# A nanobody against a Thermithiobacillus DUF2007 protein

The surface covered by this nanobody lies mainly on two helical stretches of the target, a DUF2007 domain-containing protein from Thermithiobacillus. Its hydrophobic side chains are bordered by polar and acidic ones. Every structure and binding outcome described here is computed rather than measured.

Target sequence: MRKIYQAANLFEAQILRDRLEAAHLRAEVFNAHAHSAAGALPVTEIYPEVWILEDNDWDLALRVLGEYQAELQAGNQCERRCQKCGEMVPGNFASCWNCGTELAEDC

Starting nanobody: QVQLQESGGGLVQPGGSLRLSCAASGSISSMLLLGWYRQAPGKQRELVAAILIGGTTHYADSVKGRFTISRDNAKNTVYLQMNSLKPEDTAVYYCTAIEYGSNESYWGQGTQVTVSS

Here is the predicted structure of the unmutated complex.
């Protein structure tokens, strides 16, 4: 198993997990606090994690994640050019999705 | 900060329909995620439906084809149209939103939906 994503909230994590399963990639959400489900809705202090159960699915899972993140950003039309590798990145990203470099320009 | 208030719950027979509304005290047009969760007695809360900021919708497998999520940005309201209701849909339904940028989450107090003959 490998962690592919740490979500800011359970809502985001569950949608991603469902997208991965729709692509026939086995995935689970951890830190959803299934053991504490009788309590309040998601704890903001503990971040949900999305894990890929089959390591061989990693490259396909990254493509699904990238498509999902693009859907979350469809309302943002500006793009930023990474100063290190030249990749065009959606303007709401703080870091380049290709090389990880922190982007210097804002939209 | 945004306050969410659900309405439209109630008692309905199997096969019936209900429309839930979620009124927000502020703008919903820029929310990262808008949606509905439900929790039945003795069960974990589960995601029912969502609208992503780009307009794409998402549904749990158990409600696909029966439920439709929508929004009216001018009224700052999210809707859940529930058709062909089953006893298994009995739950408290919660409206929820995630604010873009801050990732702050907002939750309503819930509305009871009971499907019983």
């Amino acid at each position: 198993m490998r962690k592919i994503y740490q979500a800011a909230n359970l809502f985001e994590a569950q949608i991603l997990r469902d997208r991965l399963e729709a692509a026939h990639l086995r995935a689970e959400v951890f830190n959803a606090h299934a053991h504490s489900a009788a309590g309040a809705l998601p704890v903001t202090e503990i971040y949900p994690e999305v894990w890929i159960l089959e390591d061989n699915d990693w490259d396909l899972a990254l493509r699904v994640l990238g498509e999902y993140q693009a859907e979350l950003q469809a309302g943002n039309q500006c793009e930023r050019r990474c100063q290190k590798c030249g990749e065009m990145v959606p303007g709401n990203f703080a870091s380049c999705w290709n090389c990880g470099t922190e982007l210097a320009e804002d939209c | 900060q945004v306050q969410l208030q659900e309405s439209g719950g109630g008692l309905v027979q199997p096969g019936g329909s209900l429309r839930l509304s979620c009124a927000a005290s502020g703008s919903i047009s820029s929310m990262l995620l808008l949606g509905w969760y439900r929790q039945a007695p003795g069960k974990q809360r589960e995601l029912v439906a969502a609208i992503l900021i780009g307009g794409t919708t998402h549904y749990a497998d158990s409600v696909k084809g029966r439920f439709t999520i929508s929004r009216d940005n001018a009224k700052n309201t999210v809707y859940l149209q529930m058709n062909s209701l089953k006893p298994e849909d009995t739950a408290v339904y919660y409206c929820t939103a995630i604010e873009y940028g801050s990732n702050e989450s907002y939750w309503g107090q819930g509305t009871q939906v009971t499907v019983s003959s």

Numbering is sequential along each chain and follows no antibody scheme. At the start, the binder's Leu33, Tyr37, Leu47, Ala50, Thr96 and Ile98 surround the target's Phe11, while its CDR2 loop lies against the target's Tyr68, Glu71 and Leu72. Each round edits the running best, so a residue written with an arrow always belongs to the binder.

## CDR2 and the helix carrying Glu71

Round 1 pairs Gly54→Ser with Thr56→Ser, and the predicted binding verdict is strongly favorable. The binder's Gly54 only grazes the target's Glu71, whereas Ser54 packs against it and hydrogen-bonds to its backbone. Ser56 keeps threonine's packing on that glutamate and adds a hydrogen bond, and His58 gains one to the target's Arg19. Small hydroxyl groups seem to suit this acidic edge, though neither edit can be credited alone. Both carry forward.

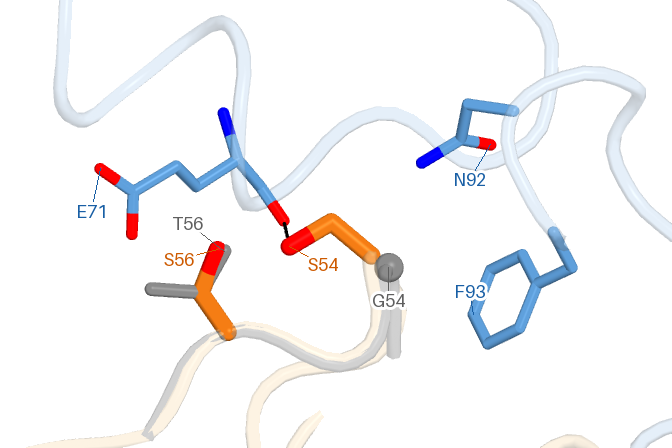
Gly54→Ser and Thr56→Ser near the target's Glu71, Asn92 and Phe93, with the old binder laid onto the new pose, old side chains in gray, new ones in orange and target residues in blue. Throughout, dashed lines are the polar contacts of just the one model drawn; the text counts only contacts that most of the models share.

In round 2, swap in Ile53→His and Asn103→Phe, and the design is predicted to bind much more weakly. The binder's Ile53 rests on the target's Leu72 and Ala74, while Asn103 just brushes the target's Ala8 and Asn9. The variant has no reliable placement on the target. A polar ring may fit poorly against the leucine, but either edit could be responsible.

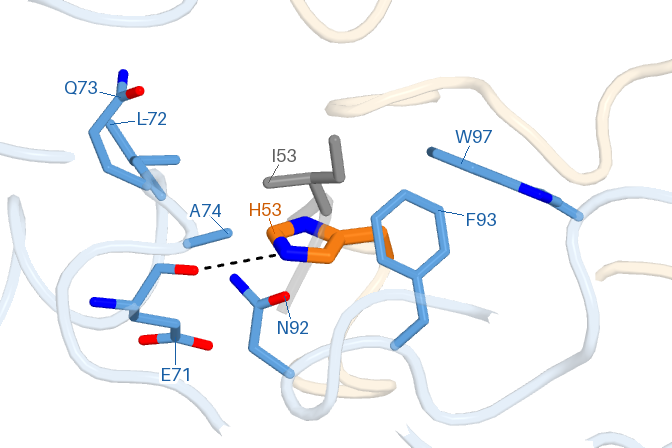
Ile53→His beside the target's Leu72, Gln73 and Ala74.

If round 3's Ser27→Tyr, Leu34→Phe, Ala50→Tyr and Leu52→Ile go ahead, the running best is expected to remain by far the better binder. The binder's Ser27 has no lasting contact, Leu34 skims the target's Phe11, Ala50 packs on it, and Leu52 spans the target's Tyr68, Glu71 and Leu72. No dependable complex emerges. Extra rings could crowd the phenylalanine, although the edits cannot be separated.

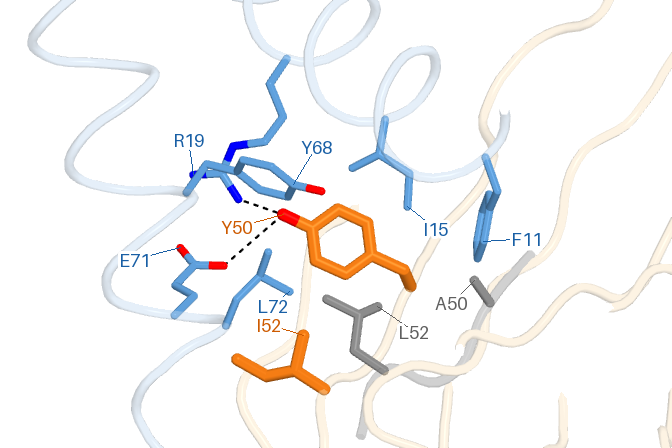
Leu52→Ile and Ala50→Tyr among the target's Phe11, Ile15, Tyr68 and Leu72.

Round 4 tests Leu52→His alone, and the computed verdict is strongly unfavorable. Leucine's packing on the target's Tyr68, Glu71 and Leu72 gives way to an uncertain binding arrangement. This largely hydrophobic patch probably prefers a pliable aliphatic side chain to a flat, polar imidazole. Leu52 stays.

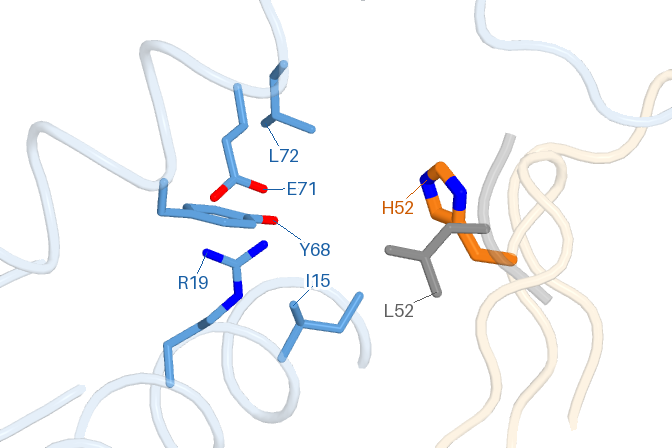
Leu52→His near the target's Tyr68, Glu71 and Leu72.

## The polar rim and neighboring loops

Swap in Ile98→Thr in round 5, and the nanobody ends up a stronger predicted binder. Isoleucine packs on the target's Asn9 and Phe11, whereas threonine hydrogen-bonds to Asn9. The binder's Ser105 now bonds to that asparagine too, and Asn103 settles on the target's Ala8, although His58 loses its bond to the target's Arg19. Threonine keeps the branched shape and adds a hydroxyl, which likely suits the amide next to it. The edit is kept.

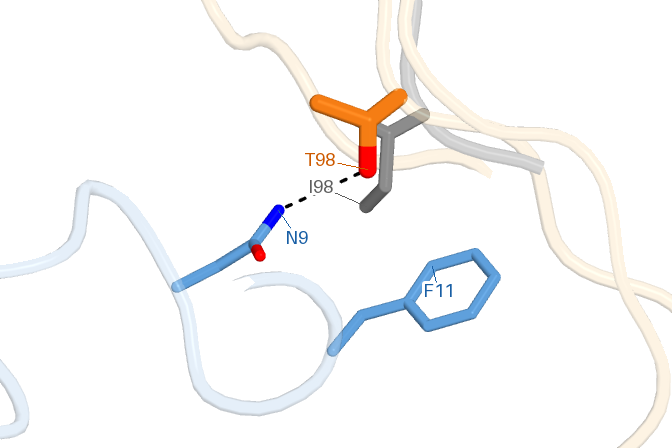
Ile98→Thr beside the target's Asn9 and Phe11.

If His58→Tyr goes ahead in round 6, the running best is predicted to bind far better than the variant. Histidine packs on the target's Ile15 and Asp18 and hydrogen-bonds to the aspartate, while tyrosine retains only Ile15. The binder shifts, picking up some packing elsewhere, but its Ser54 loses the backbone-to-backbone bond with the target's Glu71. The longer ring probably cannot place its donor where the aspartate needs it.

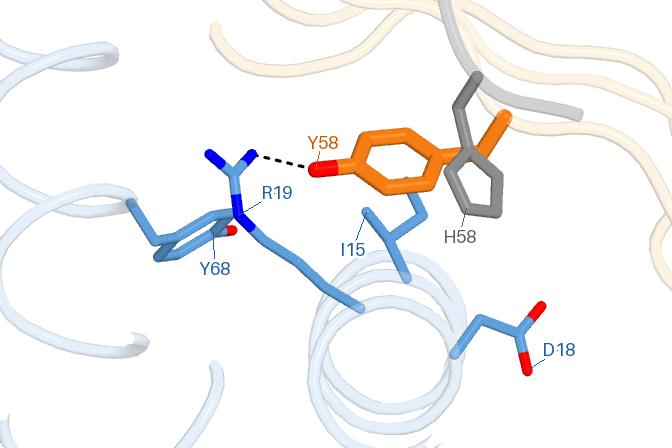
His58→Tyr near the target's Ile15, Asp18 and Arg19.

Looking at round 7's Ser27→Leu, Ser29→Ala, Ile53→Val and Glu104→Ala, the modelled verdict is favorable. Neither serine has a stable contact, but Leu27 reaches the target's Asn98 and Ala29 lightly touches the same loop. Like isoleucine, Val53 packs on the target's Leu72. It trades the target's Gln73 and Ala74 for Phe93 and a backbone-to-backbone hydrogen bond with Ala94. Position 104 stays clear of the target.

The binder's Ser30 also meets the target's Trp97, and Leu52 reaches the target's Ile15. Ser54 exchanges its bonds to the backbone of the target's Glu71 for one to the side chain. The wider footprint may explain the gain, but no edit is isolated, and all four carry forward.

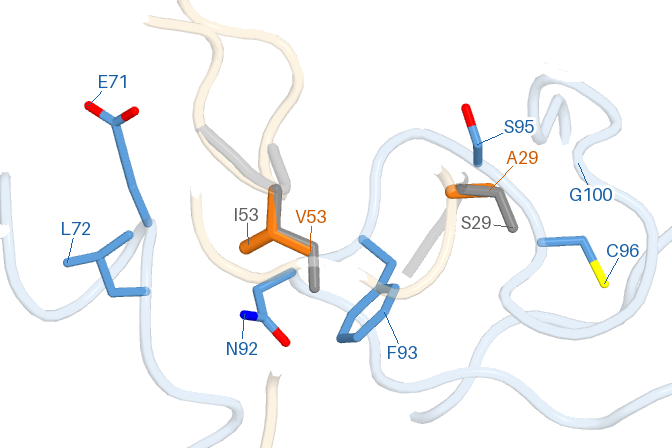
Ile53→Val and Ser29→Ala near the target's Leu72, Phe93, Ser95 and Cys96, with the old binder laid onto the new pose.

## Around the target's Asn9 and Phe11

Swap in Thr98→Met for round 8, and predicted binding falls sharply. Threonine's hydrogen bond to the target's Asn9 disappears, and methionine makes only glancing contact with the target's Ala8, Asn9 and Glu12. The binder's Ser30 and Leu47 also lose packing. A long side chain with no donor appears ill suited to this polar corner, so Thr98 remains.

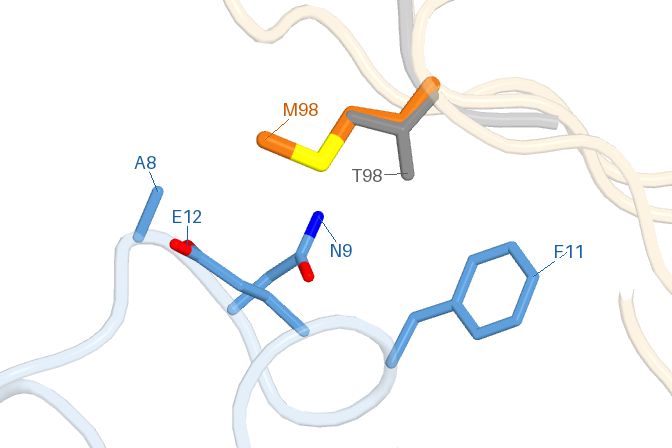
Thr98→Met among the target's Ala8, Asn9, Phe11 and Glu12.

If round 9's Gly35→Asn and Thr98→Ile go ahead, the running best is expected to keep a wide lead in binding. The binder's Gly35 lies just within reach of the target's Phe11, and Thr98 bonds to the target's Asn9. The variant cannot be placed with confidence. Earlier designs accommodate Ile98, so crowding by Asn35 is a plausible, though unproven, contributor.

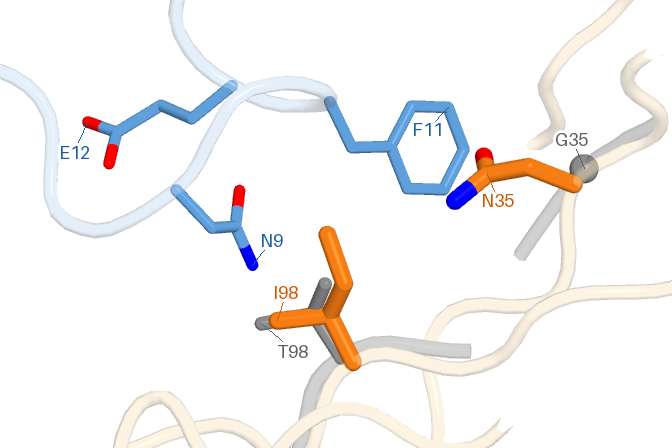
Thr98→Ile and Gly35→Asn near the target's Asn9 and Phe11, with the variant laid onto the earlier design's pose.

Looking at Leu33→Phe in round 10, the predicted verdict is unfavorable. Phenylalanine keeps leucine's contacts with the target's Phe11, Glu12 and Ile15, and extends to its Asn9 and Leu72. However, the binder's Ala50 and Leu52 come away from the target's Ile15, and Leu52 also leaves the target's Tyr68. The larger ring seems to gain contacts at its neighbors' expense, and Leu33 stays.

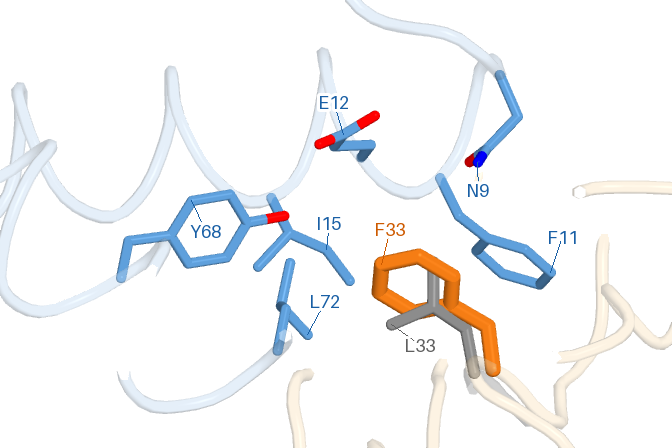
Leu33→Phe among the target's Asn9, Phe11, Glu12, Ile15 and Leu72.

## Across the two helical stretches

In round 11, swap in His58→Ser and the result is a much weaker binder by prediction. Histidine covers the target's Ile15 and bonds to its Asp18, but with serine the complex is no longer well defined. Serine can donate a hydrogen bond, yet is probably too short here. Taken with tyrosine, this suggests that the donor's reach matters.

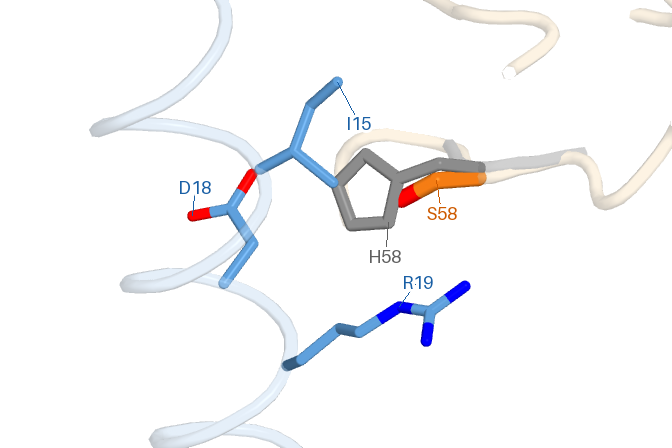
His58→Ser near the target's Ile15, Asp18 and Arg19, with the variant laid onto the earlier design's pose.

If Leu52→Thr goes ahead in round 12, the running best is modelled as the better binder. Threonine hydrogen-bonds to the target's Glu71 and still packs on its Leu72, but gives up leucine's contacts with the target's Ile15 and Tyr68. The binder's His58 also switches from the target's Asp18 to Arg19. The new polar contacts apparently cannot replace a hydrophobic bridge between the helices.

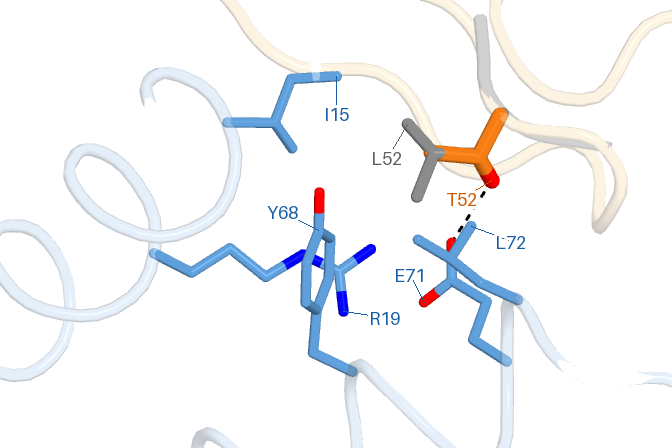
Leu52→Thr among the target's Ile15, Tyr68, Glu71 and Leu72.

Looking at round 13's Leu34→Ile and Thr98→Ser, the computed verdict is heavily unfavorable. The binder's Leu34 hardly meets the target's Phe11, Thr98 bonds to the target's Asn9, and the variant finds no convincing position. Serine retains a hydroxyl, so the contacts offer no clear explanation. Losing threonine's methyl or disturbing the nanobody's own packing could matter.

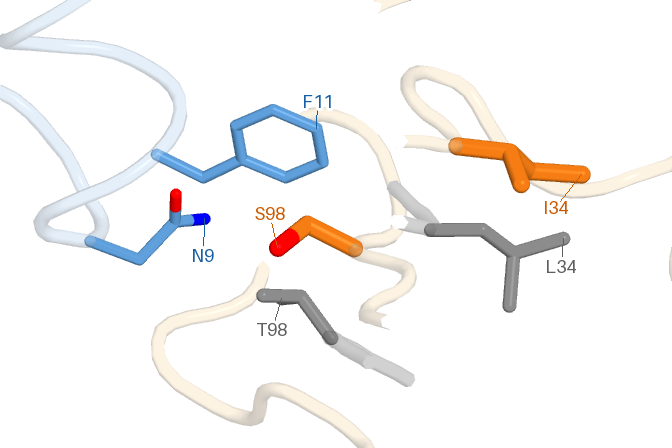
Thr98→Ser and Leu34→Ile near the target's Asn9 and Phe11.

Swap in Leu52→Asn and Ser54→Gly in round 14, and the design is expected to bind far more weakly. Of leucine's partners on the target, asparagine keeps only Leu72, while glycine forfeits serine's hydrogen bond to the target's Glu71. The binder's framework residues Arg71 and Asn73 also lose bonds, to the target's Ser95 and Gly100 backbone respectively. Both edits remove contacts, and their shares of the loss are unknown.

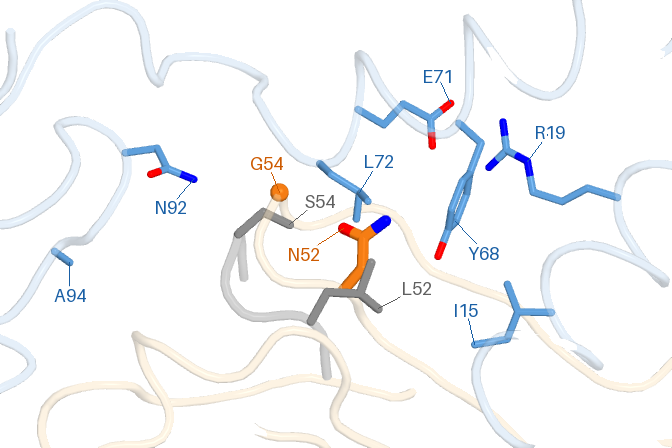
Leu52→Asn and Ser54→Gly near the target's Ile15, Tyr68, Glu71 and Leu72.

## The CDR loops from Asn9 to Phe93 of the target

If round 15's Ala29→His, Leu33→Trp, Thr98→Ala and Ser105→Asn go ahead, the running best is predicted to stay far ahead as a binder. The binder's Ala29 skirts the target's Phe93 loop, Leu33 packs by the target's Phe11, and Thr98 and Ser105 bond to the target's Asn9. No trustworthy arrangement results. Added bulk and lost hydroxyls are both plausible causes.

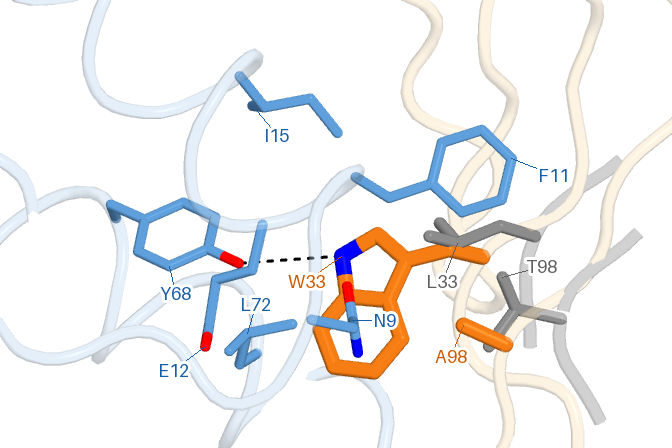
Leu33→Trp and Thr98→Ala near the target's Asn9, Phe11, Glu12 and Ile15.

Looking at Leu32→Tyr, Val53→Ile, Ser54→Asn and Gly55→Val in round 16, the predicted verdict is strongly unfavorable. Tyr32 trades packing on the target's Leu72 for a hydrogen bond to its Asn9. Ile53 packs on the target's Asn92 in place of valine's contacts with Leu72, Phe93 and Ala94. Asn54 lacks serine's bond to the target's Glu71, and Val55 loses glycine's faint touch on the target's Ala94. Together, the larger side chains may unseat CDR2.

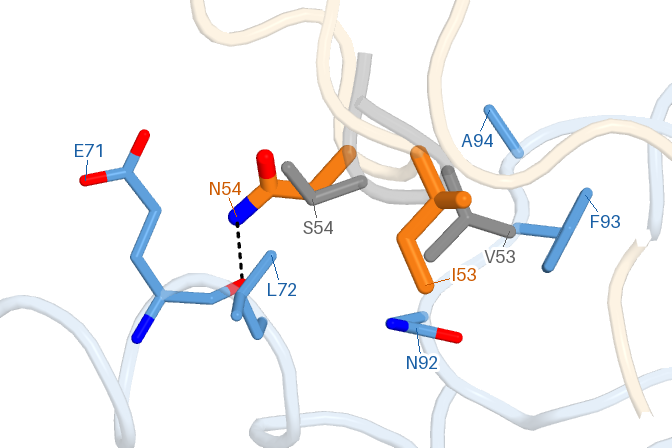
Val53→Ile and Ser54→Asn near the target's Glu71, Leu72, Asn92 and Phe93.

In round 17, swap in Leu27→Ser, Val53→Phe, His58→Asp and Thr98→Ile, and computed binding drops steeply. These edits replace binder residues that engage the target's Asn98, Phe93, Asp18 and Asn9 respectively, and the variant's placement is unresolved. Asp58 could repel the target's aspartate, but no single edit can be blamed.

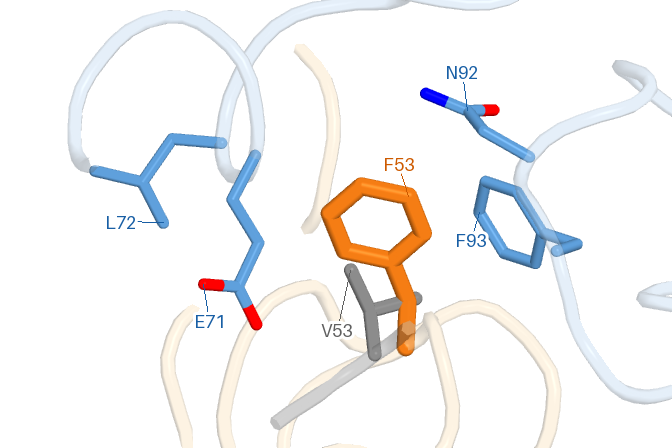
Val53→Phe near the target's Glu71, Leu72, Asn92 and Phe93.

## The whole interface

The overall best is the round 7 design, carrying Ser27→Leu, Ser29→Ala, Ile53→Val, Gly54→Ser, Thr56→Ser, Ile98→Thr and Glu104→Ala. Its interface is confidently modelled, and it is predicted to bind far better than the start.

Final nanobody: QVQLQESGGGLVQPGGSLRLSCAASGLIASMLLLGWYRQAPGKQRELVAAILVSGSTHYADSVKGRFTISRDNAKNTVYLQMNSLKPEDTAVYYCTATEYGSNASYWGQGTQVTVSS

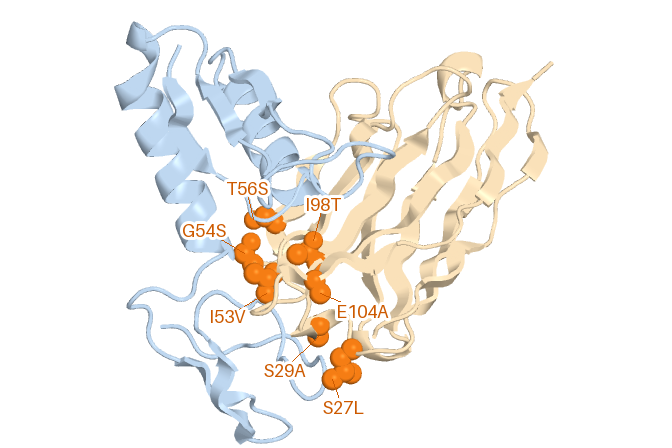
The whole final complex, with the target in pale blue, the binder in pale orange and side chains that differ from the start as orange spheres.

The predictions favor a closely fitted hydrophobic center. The binder's Leu33, Tyr37, Leu47, Ala50 and Thr96 enclose the target's Phe11, and Leu52 bridges the target's Ile15, Tyr68 and Leu72. Leucine fares better than phenylalanine at position 33, and better than histidine or threonine at 52.

At the rim, they favor hydrogen-bonding side chains of suitable reach: threonine at 98 for the target's Asn9, supported by Ser105, and histidine at 58 for the target's Asp18. Serines at 54 and 56, facing the target's Glu71, are supported as a pair. Compact Val53 and nonpolar Leu27 extend the interface onto the target's Phe93 loop, though their evidence comes from combined edits.

The predictions argue against extra bulk at binder position 33, polar replacements at 52, tyrosine or serine at 58, and methionine at 98. They also discourage adding a contact at the cost of the packing around it.